The target was uridine kinase from Heterotrichida, possibly a single domain of the enzyme.

Target sequence: MNRPFLIGVTGGSASGKTSLSTAIHDSLGTIDSSMISVDSFYKDLTEDELQHVSDYNFDHPNAFSFTELLSALQKLQNNEVVEIPVYDYVRYKRTGETISVKPTKIIIVEGIMALYDKEVRDMFNLKIFVYTDDDERLARRILRDTQIRGRDIVSIISWYRRFVKPAFDEFISPVMKYADLIIPRGVENKVALDLLVNNLRNKV

Starting minibinder sequence: MPYLSEETLRDLIRMYEEKGLIYVRDPDGDGALYSSDPEENLYAFLRRIFGMSEEDARATLRRIVRYVEENR

All structures and binding outcomes described here were predicted computationally, and none was measured in an experiment.

## Candidate 1: T8D+D11A+F45G+F50N

After T8D+D11A+F45G+F50N, predicted affinity stood far below that of the starting design, which remained the reference. No reliable binding arrangement emerged. In the reference, binder Thr8 hydrogen-bonded to target Asn198, while binder Asp11, Phe45 and Phe50 all lay against target Leu195. Asp11 also touched the target's Val191, and Phe45 its Leu181. Removing two aromatic rings probably uncovered this hydrophobic patch, outweighing any benefit of removing Asp11's charge from beside target Asp194.

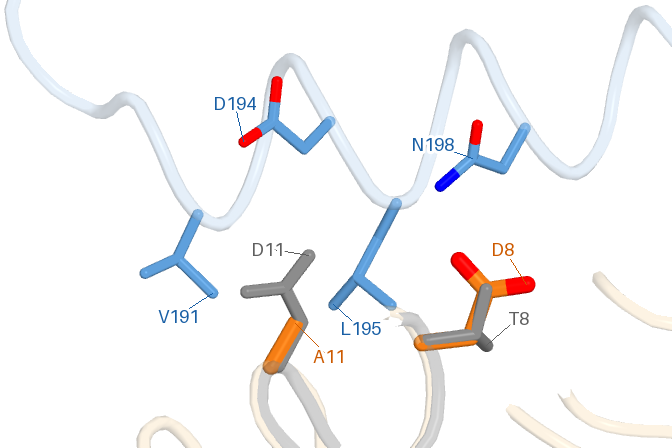
D11A and T8D are overlaid on the reference pose near target Val191, Asp194, Leu195 and Asn198, with old side chains gray, new ones orange and target residues blue. Dashes in these pictures mark polar contacts in a single prediction; the text goes by what most predictions agree on, which may be fewer bonds.

## Candidate 2: E7R+A32S

With E7R+A32S, binding was expected to increase relative to the reference. Glu7, in the binder's first helix, had no lasting partner, whereas Arg7 formed a salt bridge with target Asp194. In the binder's loop, Ser32 only grazed target Lys177, against which Ala32 had rested, and Arg25 lost its packing with target Asp180. The new charge pair was the likeliest source of the gain, although it was not tested alone. This candidate became the reference.

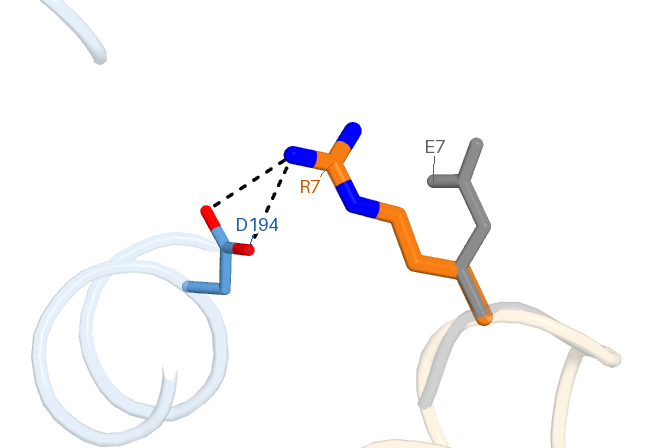
E7R is shown with target Asp194.

## Candidate 3: R7Y+M15R+I22M+Y34A

The variant R7Y+M15R+I22M+Y34A was predicted to be strongly destabilizing for binding, and its placement was uncertain. Binder Tyr7 could not supply a charge for target Asp194, and Ala34 lacked the hydroxyl through which Tyr34 had bonded to the backbone of target Met176 and Ala179. The other mutations replaced binder Ile22, which touched target Ala192, and put a charge where Met15 had brushed target Leu195. Any of these could have contributed.

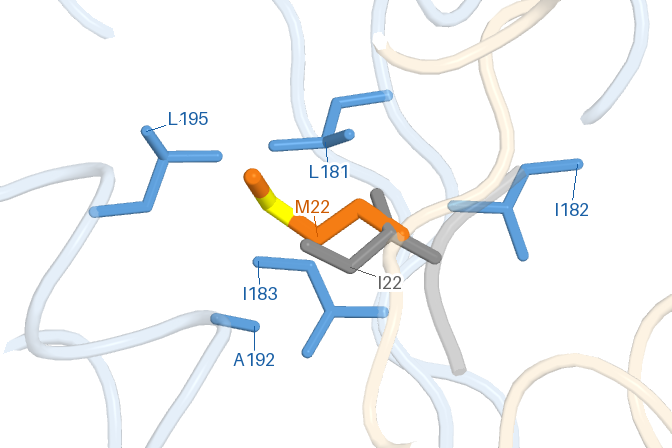
I22M is shown among target Leu181, Ile182, Ile183, Ala192 and Leu195.

## Candidate 4: D28E+F50Y

Introducing D28E+F50Y produced essentially no shift in predicted binding. In the binder's second helix, Tyr50 kept the phenylalanine's contact with target Asn199 and added a hydrogen bond to the backbone of target Leu195. Binder Arg25 regained its packing with target Asp180, while neither acid at position 28 engaged the target. A new hydrogen bond may only repay the cost of taking its partners out of water. The reference was retained.

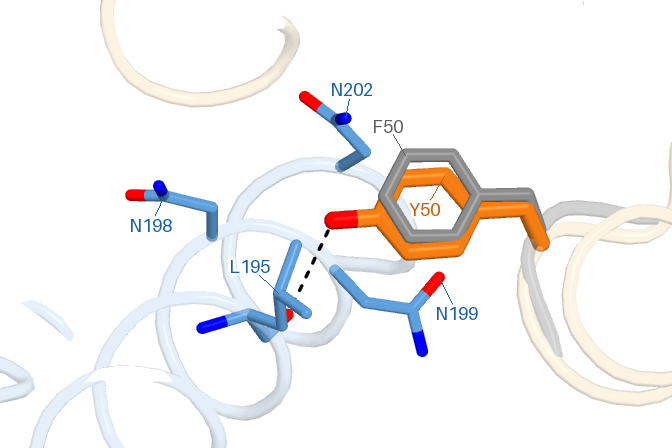
F50Y is shown with target Leu195, Asn198, Asn199 and Asn202.

## Candidate 5: L12F+R14F+R25K

Carrying L12F+R14F+R25K, the modelled complex appeared far less stable than the reference and had no well-defined geometry. Leu12 and Arg14, in the binder's first helix, had rested against target Leu195 and Val191, respectively, and rigid rings may have fitted poorly there. Binder Arg25 had paired with target Asp180 through backbone atoms, which lysine also has, so that contact offered no obvious explanation.

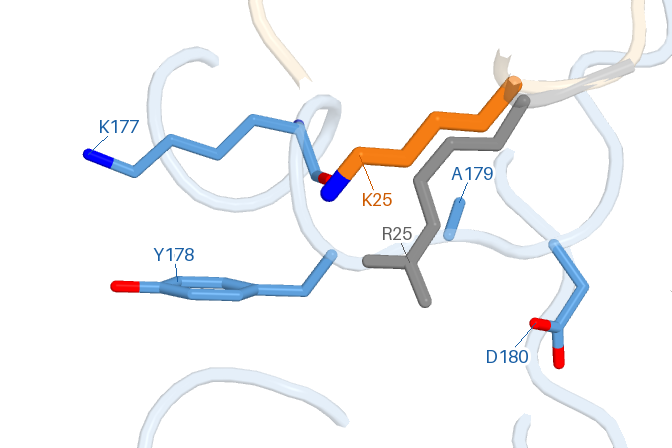
R25K is shown beside target Lys177, Tyr178, Ala179 and Asp180.

## Candidate 6: R14Y+Y23N+R25M+I49Y

In short, R14Y+Y23N+R25M+I49Y was predicted to bind far worse. The binder could not be placed with confidence. Its Tyr23 and Arg25 had formed backbone hydrogen bonds with target Ile182 and Asp180, much as neighbouring β-strands do. Both were replaced, while tyrosines took over where binder Arg14 had met target Val191 and Ile49 had met target Leu181. Crowding at those hydrophobic contacts was one plausible cause.

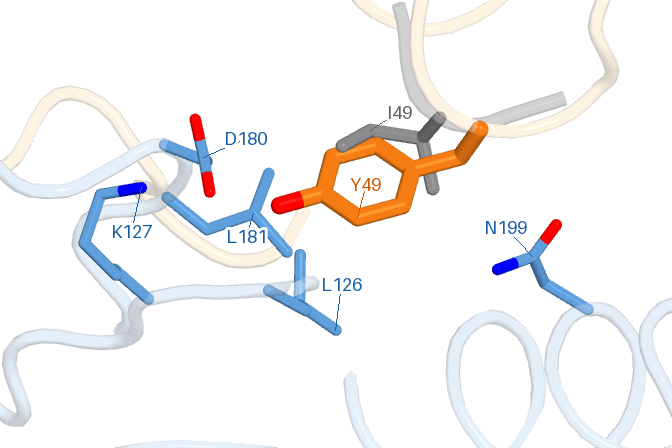
I49Y is overlaid on the reference pose near target Leu126, Lys127, Asp180, Leu181 and Asn199.

## Candidate 7: G20E+Y23V+R25Y+I49K

Following G20E+Y23V+R25Y+I49K, computed affinity lay far below that of the reference, with no dependable binding mode. Binder Lys49 put a charge where isoleucine had met the nonpolar target Leu181. Both backbone-pairing residues changed again, and the binder's loop lost flexible Gly20, which had lightly touched target Pro184 and Arg185. These effects could not be separated.

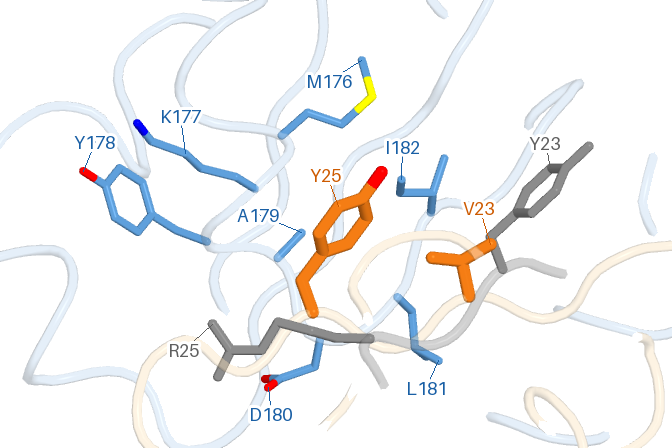
R25Y and Y23V are overlaid on the reference pose along target Met176 to Ile182.

## Candidate 8: R7Q+L12Y+Y23F

For R7Q+L12Y+Y23F, binding was expected to decrease sharply, and the orientation was unresolved. Binder Phe23 retained the ring that had lain against target Ile182 and Pro184, making it the mildest change chemically. Suspicion fell more on binder Gln7, which could not form a salt bridge with target Asp194, and Tyr12, a second aromatic replacement for the leucine facing target Leu195.

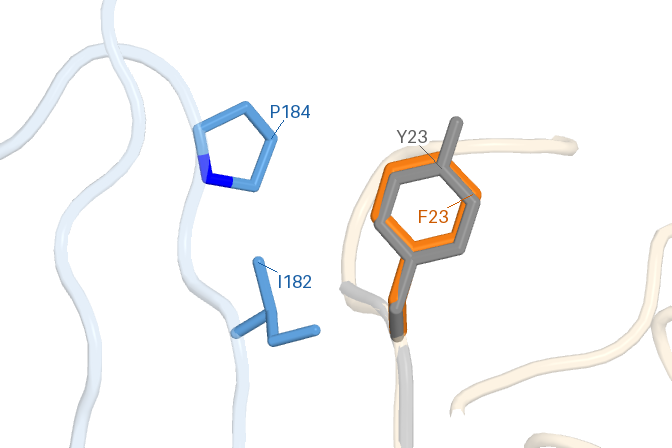
Y23F is shown with target Ile182 and Pro184.

## Candidate 9: L21Y+I22G+I49V

The combination L21Y+I22G+I49V was predicted to destabilize binding severely, leaving no trustworthy arrangement. Binder Leu21 had touched target Val191 and bonded through its backbone to target Asn189. Binder Ile22 and Ile49 had covered target Ala192 and Leu181, respectively. Enlarging one aliphatic side chain, deleting another and shortening the third probably spoiled the fit.

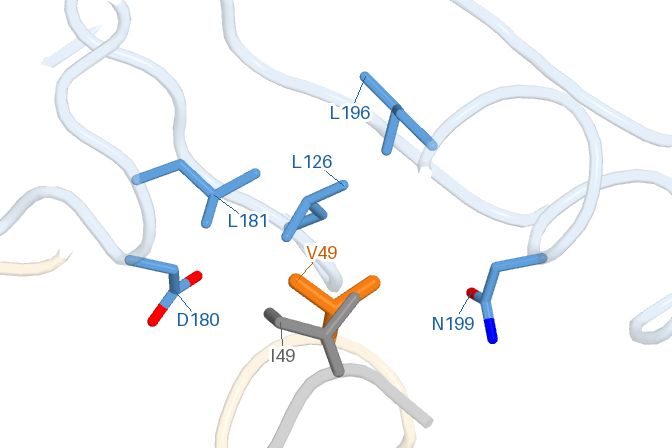
I49V is shown among target Leu126, Asp180, Leu181, Leu196 and Asn199.

## Candidate 10: D11N+P27Y+F50Y

Introducing D11N+P27Y+F50Y gave an improvement in predicted binding. Binder Asn11 kept the contacts with target Val191 and Leu195, and replaced the like-charge encounter with target Asp194 by a hydrogen bond. Binder Tyr27 bonded to target Asp180, which Pro27 had not engaged, although binder Arg48 lost its salt bridge to that residue. Binder Tyr50 stayed against target Asn199 and bonded to target Asn198 and the Leu195 backbone.

Because F50Y had brought no gain alongside D28E, the benefit probably depended on one or both of the other mutations. All three were carried into the new reference.

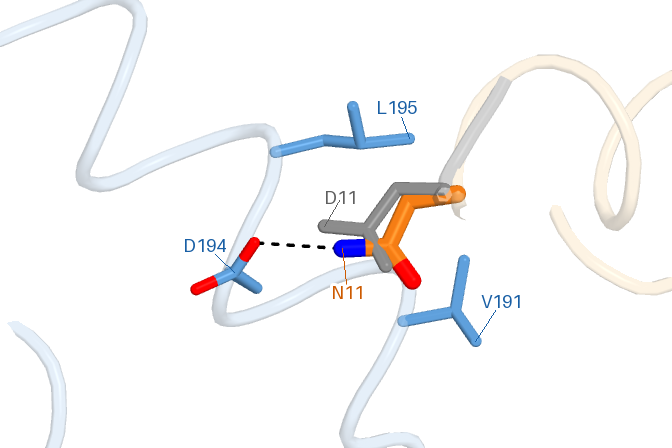
D11N is shown with target Val191, Asp194 and Leu195.

## Candidate 11: E6D+R62E

With E6D+R62E, the modelled complex appeared about as stable as the reference. These positions, in the binder's first and third helices, made no persistent target contact before or after, which presumably explained why even a charge reversal was tolerated. Neither mutation was kept.

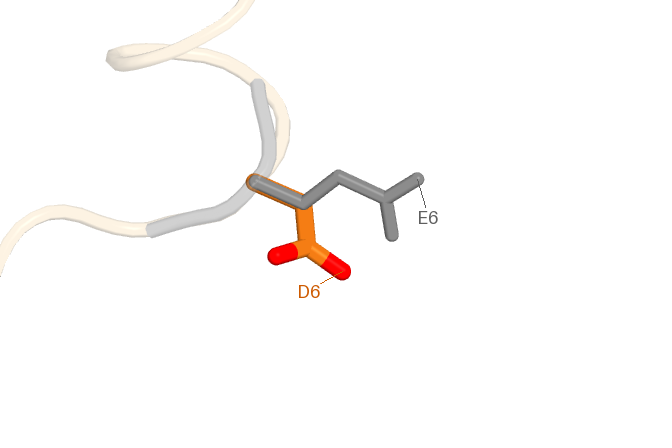
E6D is shown with no target residue near enough to draw.

## Candidate 12: E17Q+Y23K+D30E+E40R

Taken together, E17Q+Y23K+D30E+E40R was predicted to bind better. Binder Lys23 preserved the backbone pairing and side-chain contact with target Ile182, but gave up the tyrosine's contact with target Pro184. The other three positions had no regular partner in either form. The contacts therefore did not explain the gain, though the binder's more positive net charge may have mattered. This candidate became the reference.

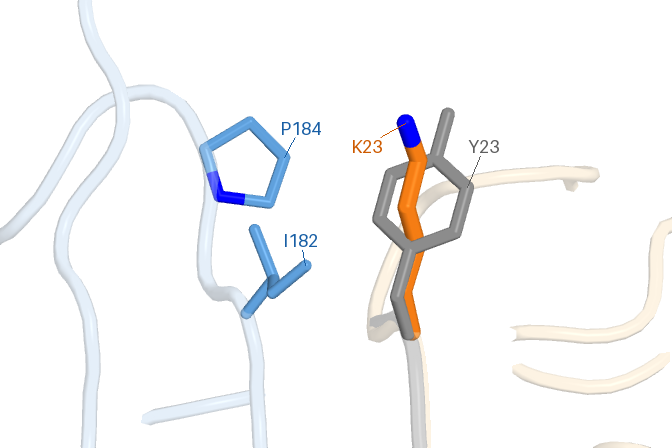
Y23K is shown with target Ile182 and Pro184.

## Candidate 13: L21A+K23Y+R25H

After L21A+K23Y+R25H, predicted affinity stood far below that of the reference. Binder Ala21 kept the backbone bond to target Asn189 but lost the leucine's packing with that residue and target Val191. Binder Tyr23 recovered target Pro184. Binder His25 retained the backbone pairing with target Asp180 and added a bond to the target's Lys177 backbone, but no longer rested against Asp180.

Elsewhere, binder Asn11 lost target Val191, and binder Tyr34 lost its bonds to target Met176 and Ala179. These wider losses probably outweighed the additions.

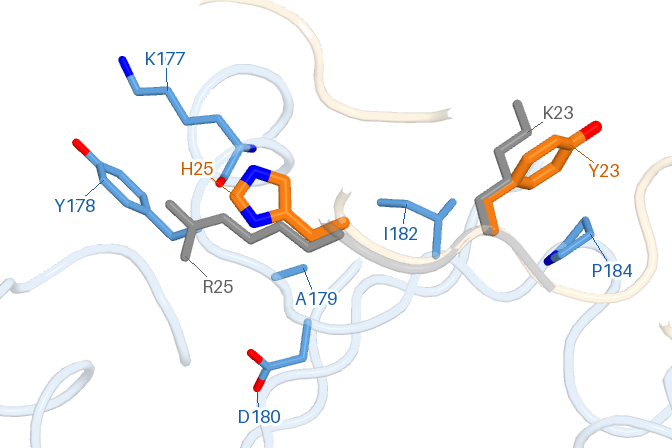
R25H and K23Y are shown with target Lys177 to Asp180, Ile182 and Pro184.

## Candidate 14: L21M+Y34F+Y50R

With L21M+Y34F+Y50R, binding was expected to fall steeply, and no convincing placement was found. Binder Phe34 lacked the hydroxyl that had reached the backbone of target Met176 and Ala179. Binder Arg50 replaced a tyrosine engaging target Leu195, Asn198 and Asn199, and Met21 altered the side chain facing target Val191. Disturbing three anchoring points together was probably too costly.

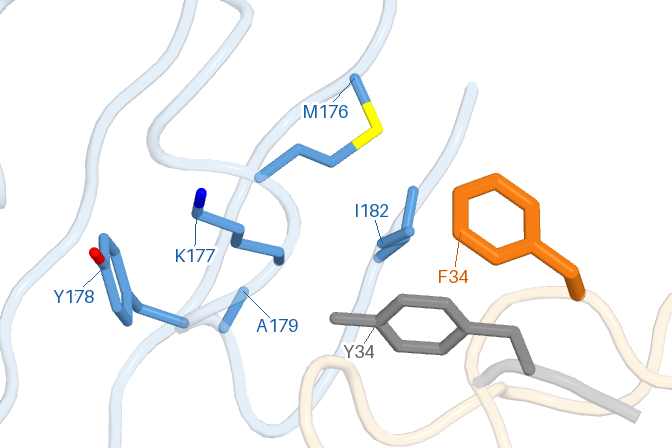
Y34F is overlaid on the reference pose near target Met176 to Ala179 and Ile182.

## Candidate 15: K23Y+D28E

The pair K23Y+D28E was predicted to be destabilizing for binding. Binder Tyr23 kept its contacts with target Ile182 and regained target Pro184, while position 28 remained unengaged, so the contacts did not account for the decline. Together with candidate 12, the result suggested a preference for lysine at binder position 23, although that mutation was never isolated.

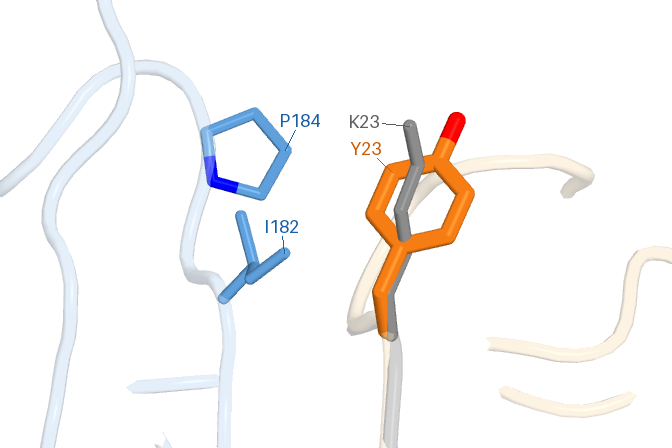
K23Y is shown with target Ile182 and Pro184.

## The final design and the target's preferences

Candidate 12 was the best overall, with a confidently modelled interface and far better predicted binding than the starting design. It carried E7R+D11N+E17Q+Y23K+P27Y+D30E+A32S+E40R+F50Y.

Final sequence: MPYLSERTLRNLIRMYQEKGLIKVRDYDGEGSLYSSDPERNLYAFLRRIYGMSEEDARATLRRIVRYVEENR

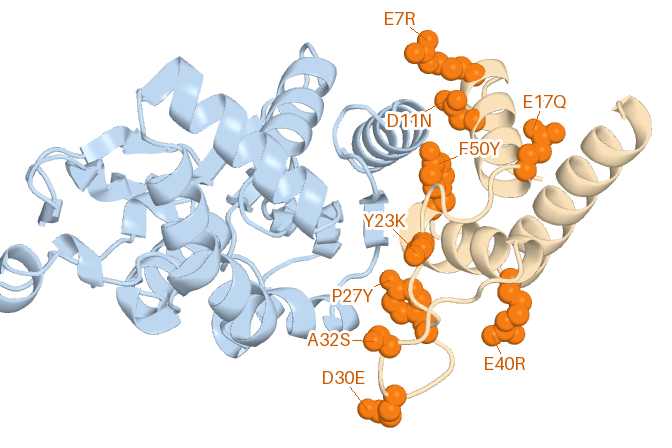
The final complex is shown with the target pale blue, the binder pale orange and side chains that differ from the start as orange spheres.

The predictions favored nonpolar cover for the target's Leu181, Val191, Ala192 and Leu195, supplied mainly by binder Leu12, Leu21, Ile22, Val24, Phe45 and Ile49. Alongside this, binder Lys23 and Arg25 paired through their backbones with target Ile182 and Asp180, and Tyr34 offered a hydroxyl to the backbone of target Met176 and Ala179.

Near target Asp194, the favored designs had a positive side chain at binder position 7 and a neutral amide at 11, although the latter's hydrogen bond did not persist in the final model. Binder Thr8 and Tyr50 provided hydroxyls for target Asn198, and binder Glu18 formed a salt bridge with target Arg185.

The predictions disfavored combinations that shrank, enlarged or charged the aliphatic contacts, replaced binder Arg25, or removed the Tyr34 hydroxyl. Because mutations always came in groups, these preferences were firmer for the interface as a whole than for any single position.